The starting design is a 63-residue minibinder that lays its β-strands against a DUF6659 family protein from Nitrosopumilus sp. Every structure and binding outcome here comes from prediction, not measurement.

Target: MAIITSKKIKNFDDICKKILQNKDIRYICILNKMGNLILEKKQNRVKFLLPDKKSRGLYLKLKLESSLIKDFDDELGQLEFIVTYRKKIQMISIPIYGNLVMISVKKNANSRLIANTVLNLFRKIIN

Starting binder: VRVTIYYDKDDKVLFIRIDLDDNGRYILIAIDLENLSDGENTVPARVLTSDDDIYDGTITIRN

The binder's F15, L28 and L48 cover a helical patch of the target around L60 and L64, while its V13, A30 and R46 gather around target M34 in a neighboring loop. Acidic binder residues at the rim meet target lysines. Each design is compared with its parent, the best design so far.

## Design 1: I54L/Y55T

Both mutations lie on binder strand 5, where I54 rests against target R56 and Y55 makes no lasting contact. Against the target, the I54L/Y55T form is predicted to outperform the starting design, and it becomes the parent.

L54 still meets R56, and T55 stays off the target. The contacts do not explain the gain, and neither mutation can be credited alone.

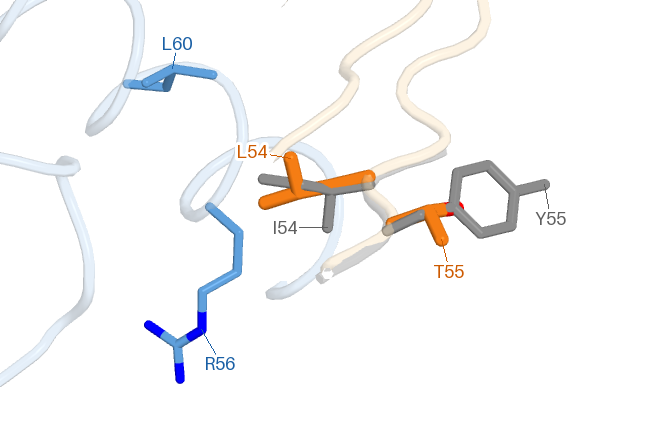
I54L/Y55T with target R56 and L60; in close-ups, old side chains are gray, new ones orange and target residues blue. Dashes in these pictures mark polar contacts in a single prediction; a bond that most other predictions lack is treated as absent in the text.

## Design 2: D11W

The binder's loop residue D11 touches target K33, hydrogen-bonds to it through the backbone, and forms salt bridges with target K63 and K70. With D11W, predicted binding comes out weaker, so the parent stays.

Tryptophan keeps the K33 contacts and reaches target Y97 and G98, but the salt bridges vanish, as do those from binder D8. A bulky, largely nonpolar ring probably suits this lysine-rich rim poorly.

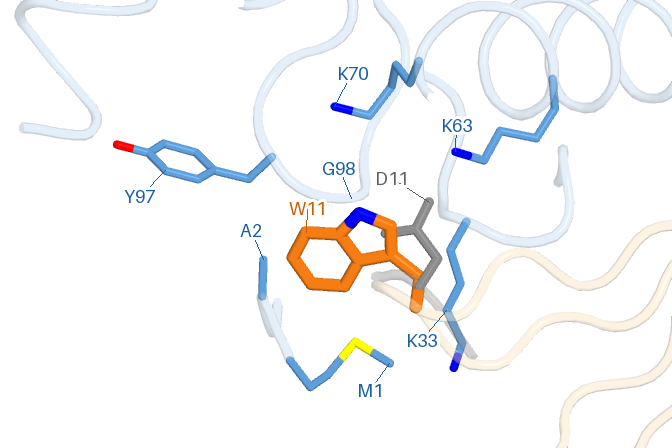
D11W with target K33, K63, K70, Y97 and G98.

## Design 3: K12Y/F15I

On binder strand 2, K12 only grazes target K33, while F15 lies against target L64. The computed call for K12Y/F15I is no change, and the pair is not kept.

Y12 remains peripheral and I15 still covers L64. Binder A30 gains contact with L64, while L28 loses target L60 and D8 loses its bridge to target K63. Position 15 apparently needs no aromatic ring.

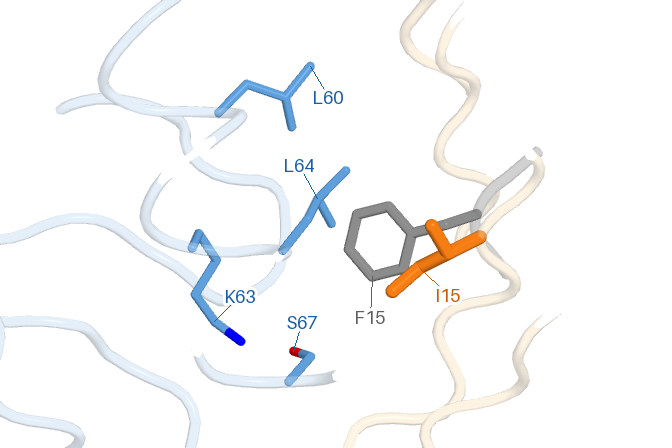
F15I with target L60, K63, L64 and S67.

## Design 4: D11L/D52E

Binder D11 links target K33, K63 and K70, and D52, on strand 5, touches target K53 and pairs with K54. When D11L/D52E is modeled, the complex is strongly destabilized, and the parent stays.

E52 preserves the K54 salt bridge. L11 touches K33 and target G98 but cannot pair with lysines, and binder D8 lets go of K63. A hydrophobic residue at 11 is again the likely culprit, though the mutations are not separated.

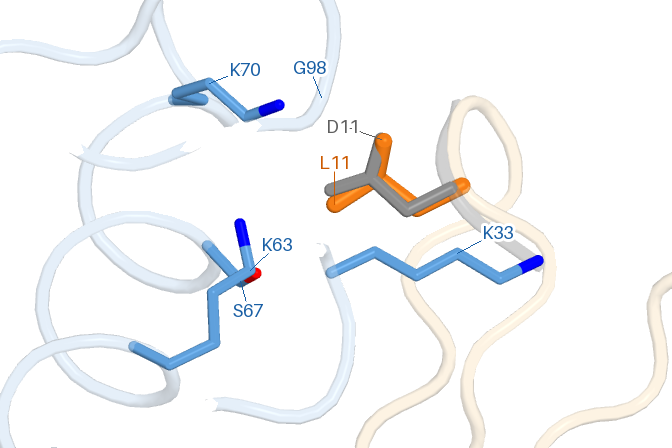
D11L with target K33, K63, K70 and G98.

## Design 5: I27L

I27, on binder strand 3, has no steady contact with the target. Here the predicted call is that binding is up, and I27L joins the parent.

L27 also stays off the target, so contacts offer no explanation. Leucine might settle the binder's own fold, which supports the neighboring interface residues Y26 and L28.

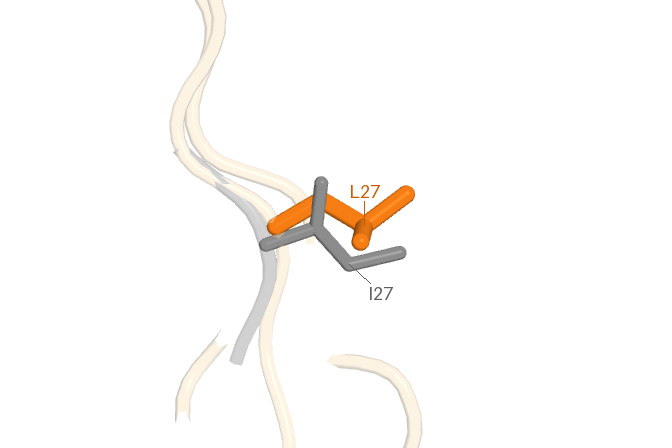
I27L, with no target residue close enough to draw.

## Design 6: Y6A/A45F

Y6, on binder strand 1, hydrogen-bonds to the backbone of target S67 and lies against S67, L68 and D71. A45, on strand 4, only brushes target M34. The Y6A/A45F form is predicted to perform far worse than the parent and is dropped.

A6 loses the hydrogen bond and scarcely reaches L68, while F45 adds little at M34. Losing the tyrosine's grip is a plausible cause, but phenylalanine could also strain the fold.

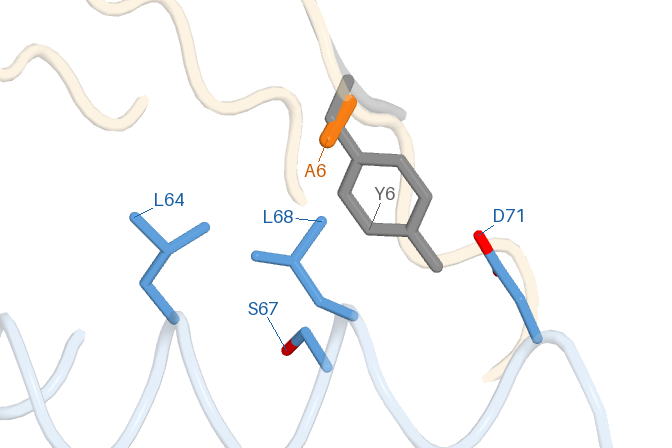
Y6A with target L64, S67, L68 and D71.

## Design 7: D11N

This mutation removes the charge with which binder D11 engages target K63 and K70. With D11N, expected binding is about equal to the parent's, which is retained.

N11 keeps the K33 contacts, but the salt bridges from both positions 8 and 11 disappear. Since D11W loses those same bridges, they alone cannot explain its decline. Small size and polarity seem to matter more here than charge.

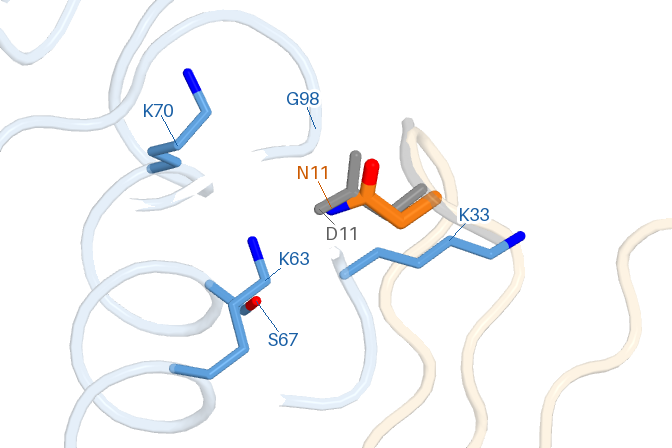
D11N with target K33, K63, S67 and K70.

## Design 8: D8G

D8, on binder strand 1, hydrogen-bonds to target S67 and forms salt bridges with K63 and K70. The predicted call for D8G is no change, so aspartate stays.

Glycine makes no lasting contact. Binder D10 takes over target K70 from D11, although it also approaches the like-charged target D73. Nearby acids may be able to cover for one another.

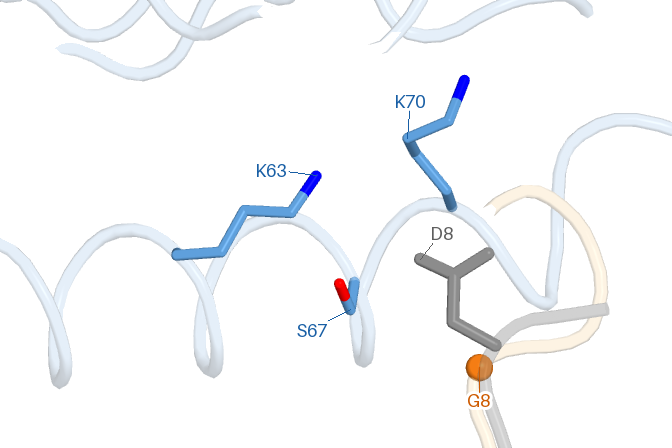
D8G with target K63, S67 and K70.

## Design 9: D8Q/V13K

Binder D8 engages target K63, S67 and K70, while V13, on strand 2, sits against target K33 and M34. Modeling D8Q/V13K leaves the complex far less stable, and neither mutation is kept.

Q8 merely touches S67. K13 hydrogen-bonds to the K33 backbone but brings positive charge near K63, and binder A30 loses M34. Because glycine is tolerated at 8, suspicion falls on the lysine, though it is not tested alone.

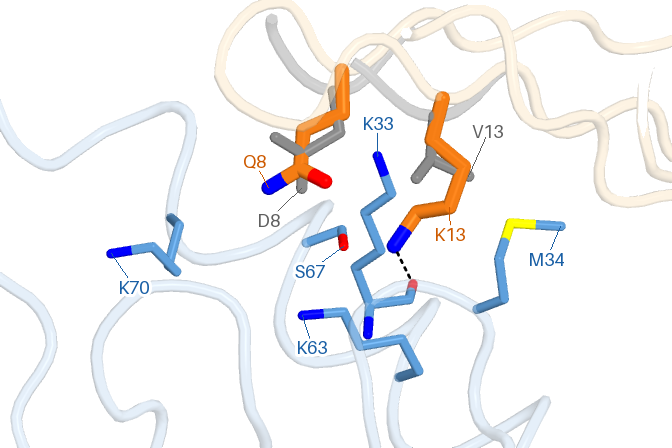
D8Q/V13K with target K33, M34, K63, S67 and K70.

## Design 10: D52S

Binder D52 touches target K53 and forms a salt bridge with K54. For D52S, predicted binding is flat, and the parent is unchanged.

Serine touches both lysines without a bridge. That ion pair probably contributes little, as is common where water competes for charged groups.

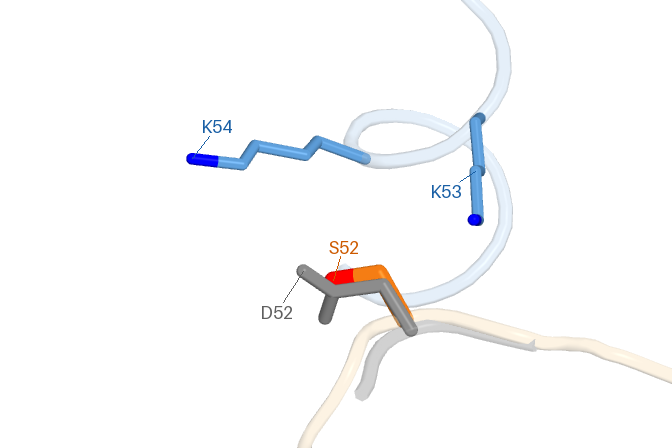
D52S with target K53 and K54.

## Design 11: L54W

Binder L54 leans on target R56. Against the target, the L54W form is predicted to fare far worse than the parent, so leucine stays.

Tryptophan still contacts R56 but gains no partner, and binder D52 slips off target K53. The large ring may displace strand 5, although such modest contact changes do not fully explain the drop.

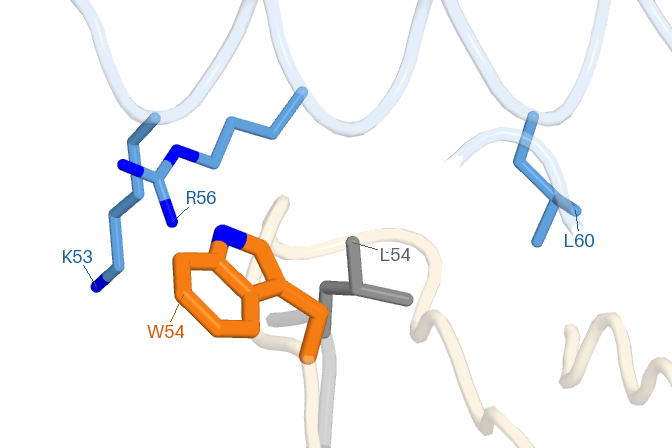
L54W with target K53, R56 and L60.

## Design 12: D32M

D32, on binder strand 3, forms a salt bridge with target K33 and touches M34. With D32M, computed binding comes out level with the parent, and the mutation is set aside.

Methionine lies against both residues, while hydrogen bonds from binder D11 to K33 and binder R46 to target N36 are lost. Nonpolar contact may roughly offset the polar losses.

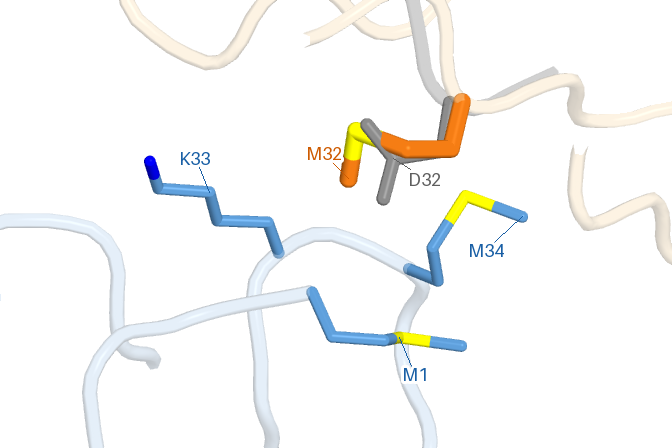
D32M with target M1, K33 and M34.

## Design 13: L28D/A30D

On binder strand 3, L28 covers target L60 and L64, and A30 touches target M34. The predicted call for L28D/A30D is a large loss, and the parent stands.

The modeled binder has no reliable placement, so new contacts cannot be read. Burying carboxylates against leucine and methionine is probably too costly, though each mutation's share is unknown.

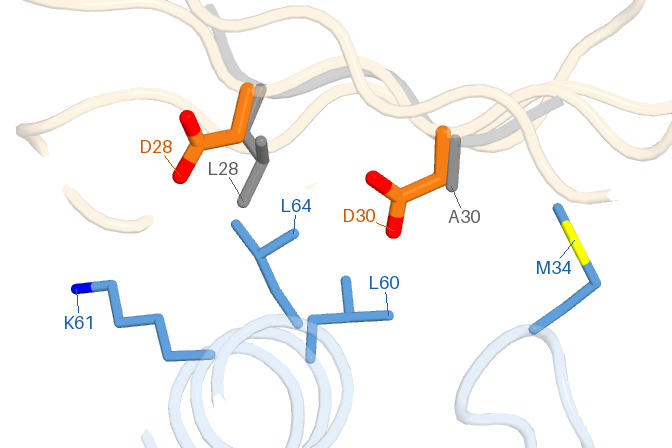
L28D/A30D with target M34, L60, K61 and L64.

## Design 14: Y6R

Binder Y6 holds the backbone of target S67 and contacts L68 and D71. When Y6R is modeled, the complex is about as stable as before, so the parent is retained.

Arginine keeps the backbone bond and L68 contact, adding another hydrogen bond to S67 and a salt bridge to D71. Binder D8 and D11 lose bridges to target K63 and K70 respectively, perhaps canceling the benefit.

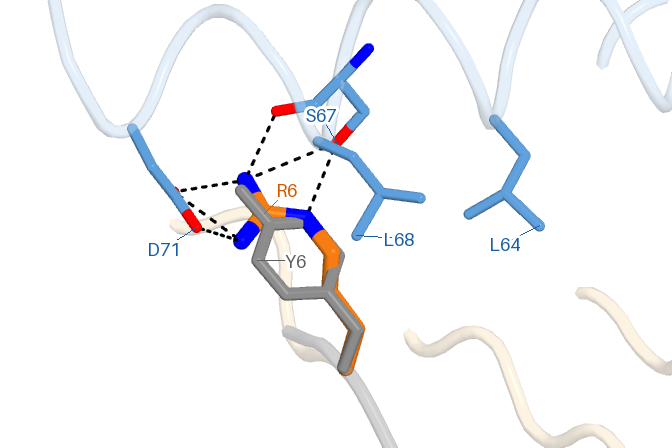
Y6R with target L64, S67, L68 and D71.

## Design 15: K9A

K9 sits in a binder loop without lasting target contact. The call for K9A is that predicted binding is flat, and it is not carried forward.

Alanine makes no contact either, which suggests this side chain has little role in binding.

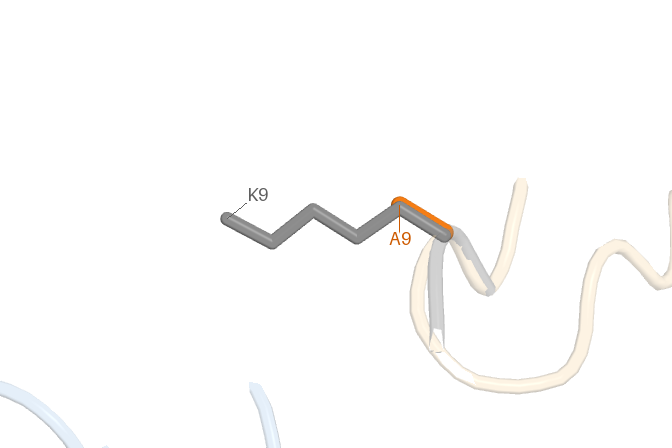
K9A, with no target residue close enough to draw.

## Design 16: Y6H

This mutation also replaces the binder tyrosine that meets target S67, L68 and D71. The Y6H form is predicted to outperform the parent and takes its place.

Histidine keeps the S67 backbone bond, adds another hydrogen bond to S67, and nestles against S67 and L68. It gives up D71, and binder D8 loses its bridge to target K63. Arginine makes similar hydrogen bonds without a gain, so the compact ring's fit may be the difference.

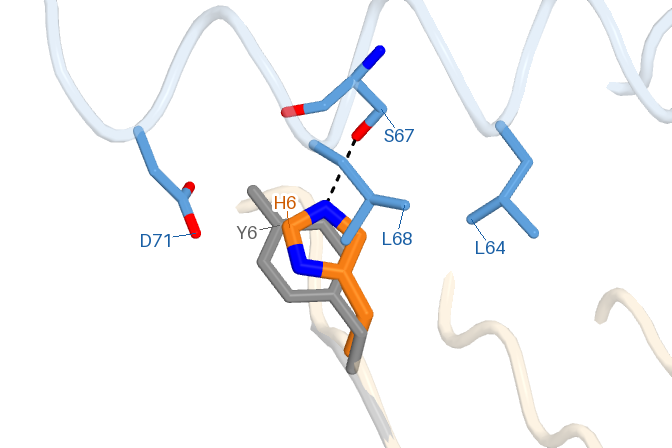
Y6H with target L64, S67, L68 and D71.

## Design 17: A30Q

Binder A30 presents a methyl group to target M34. With A30Q, predicted binding comes out weaker, and alanine stays.

Glutamine hydrogen-bonds to the M34 backbone and reaches target L60. However, binder R46 loses its bond to target G35 and its close fit against N36, and binder L48 loses L60. The longer side chain seems to crowd its neighbors.

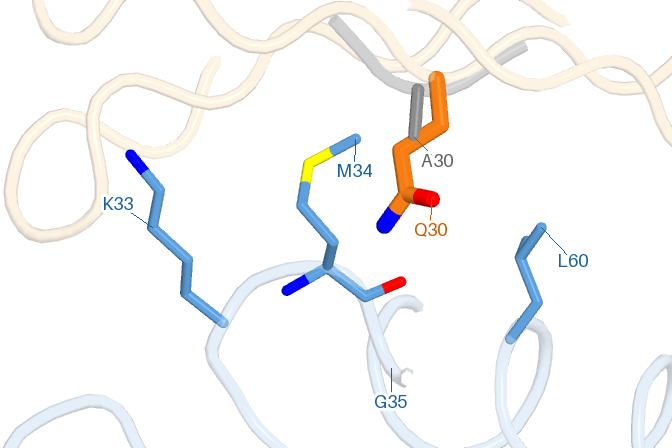
A30Q with target K33, M34, G35 and L60.

## What the target wants

The best design overall is Design 16, carrying Y6H/I27L/I54L/Y55T. It is predicted to bind far better than the start, with a confidently modeled interface.

Final binder: VRVTIHYDKDDKVLFIRIDLDDNGRYLLIAIDLENLSDGENTVPARVLTSDDDLTDGTITIRN

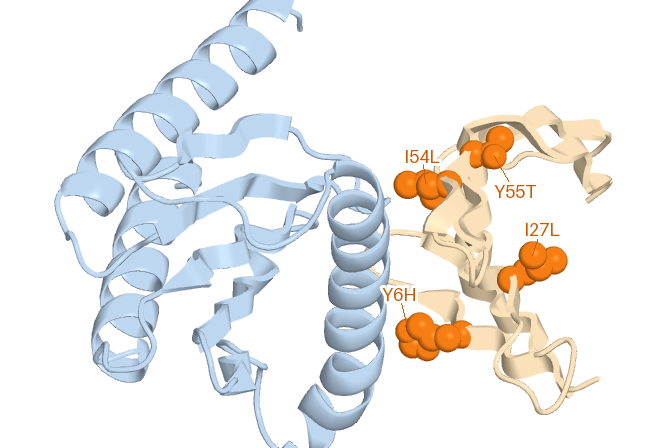
The final complex, with the target pale blue, the binder pale orange and side chains that differ from the start as orange spheres.

The predictions favor a nonpolar center, with binder L28 and phenylalanine or isoleucine at 15 over the target's L60/L64 patch, and V13 and a small A30 against target M34. Binder Y26, R46 and L48 also line the interface but are never varied.

At the edges, they favor a side chain at binder position 6 that hydrogen-bonds to target S67 and touches L68, with histidine the best tried. Position 11 suits a small polar residue, and 54 a medium aliphatic one beside target R56. Away from the interface, leucine is preferred at 27.

Individual salt bridges from binder positions 8, 11, 32 and 52 appear dispensable. The predictions argue against acids in the nonpolar center, large hydrophobic residues at 11, extra bulk at 30 or 54 and, less certainly, lysine at 13 or alanine at 6.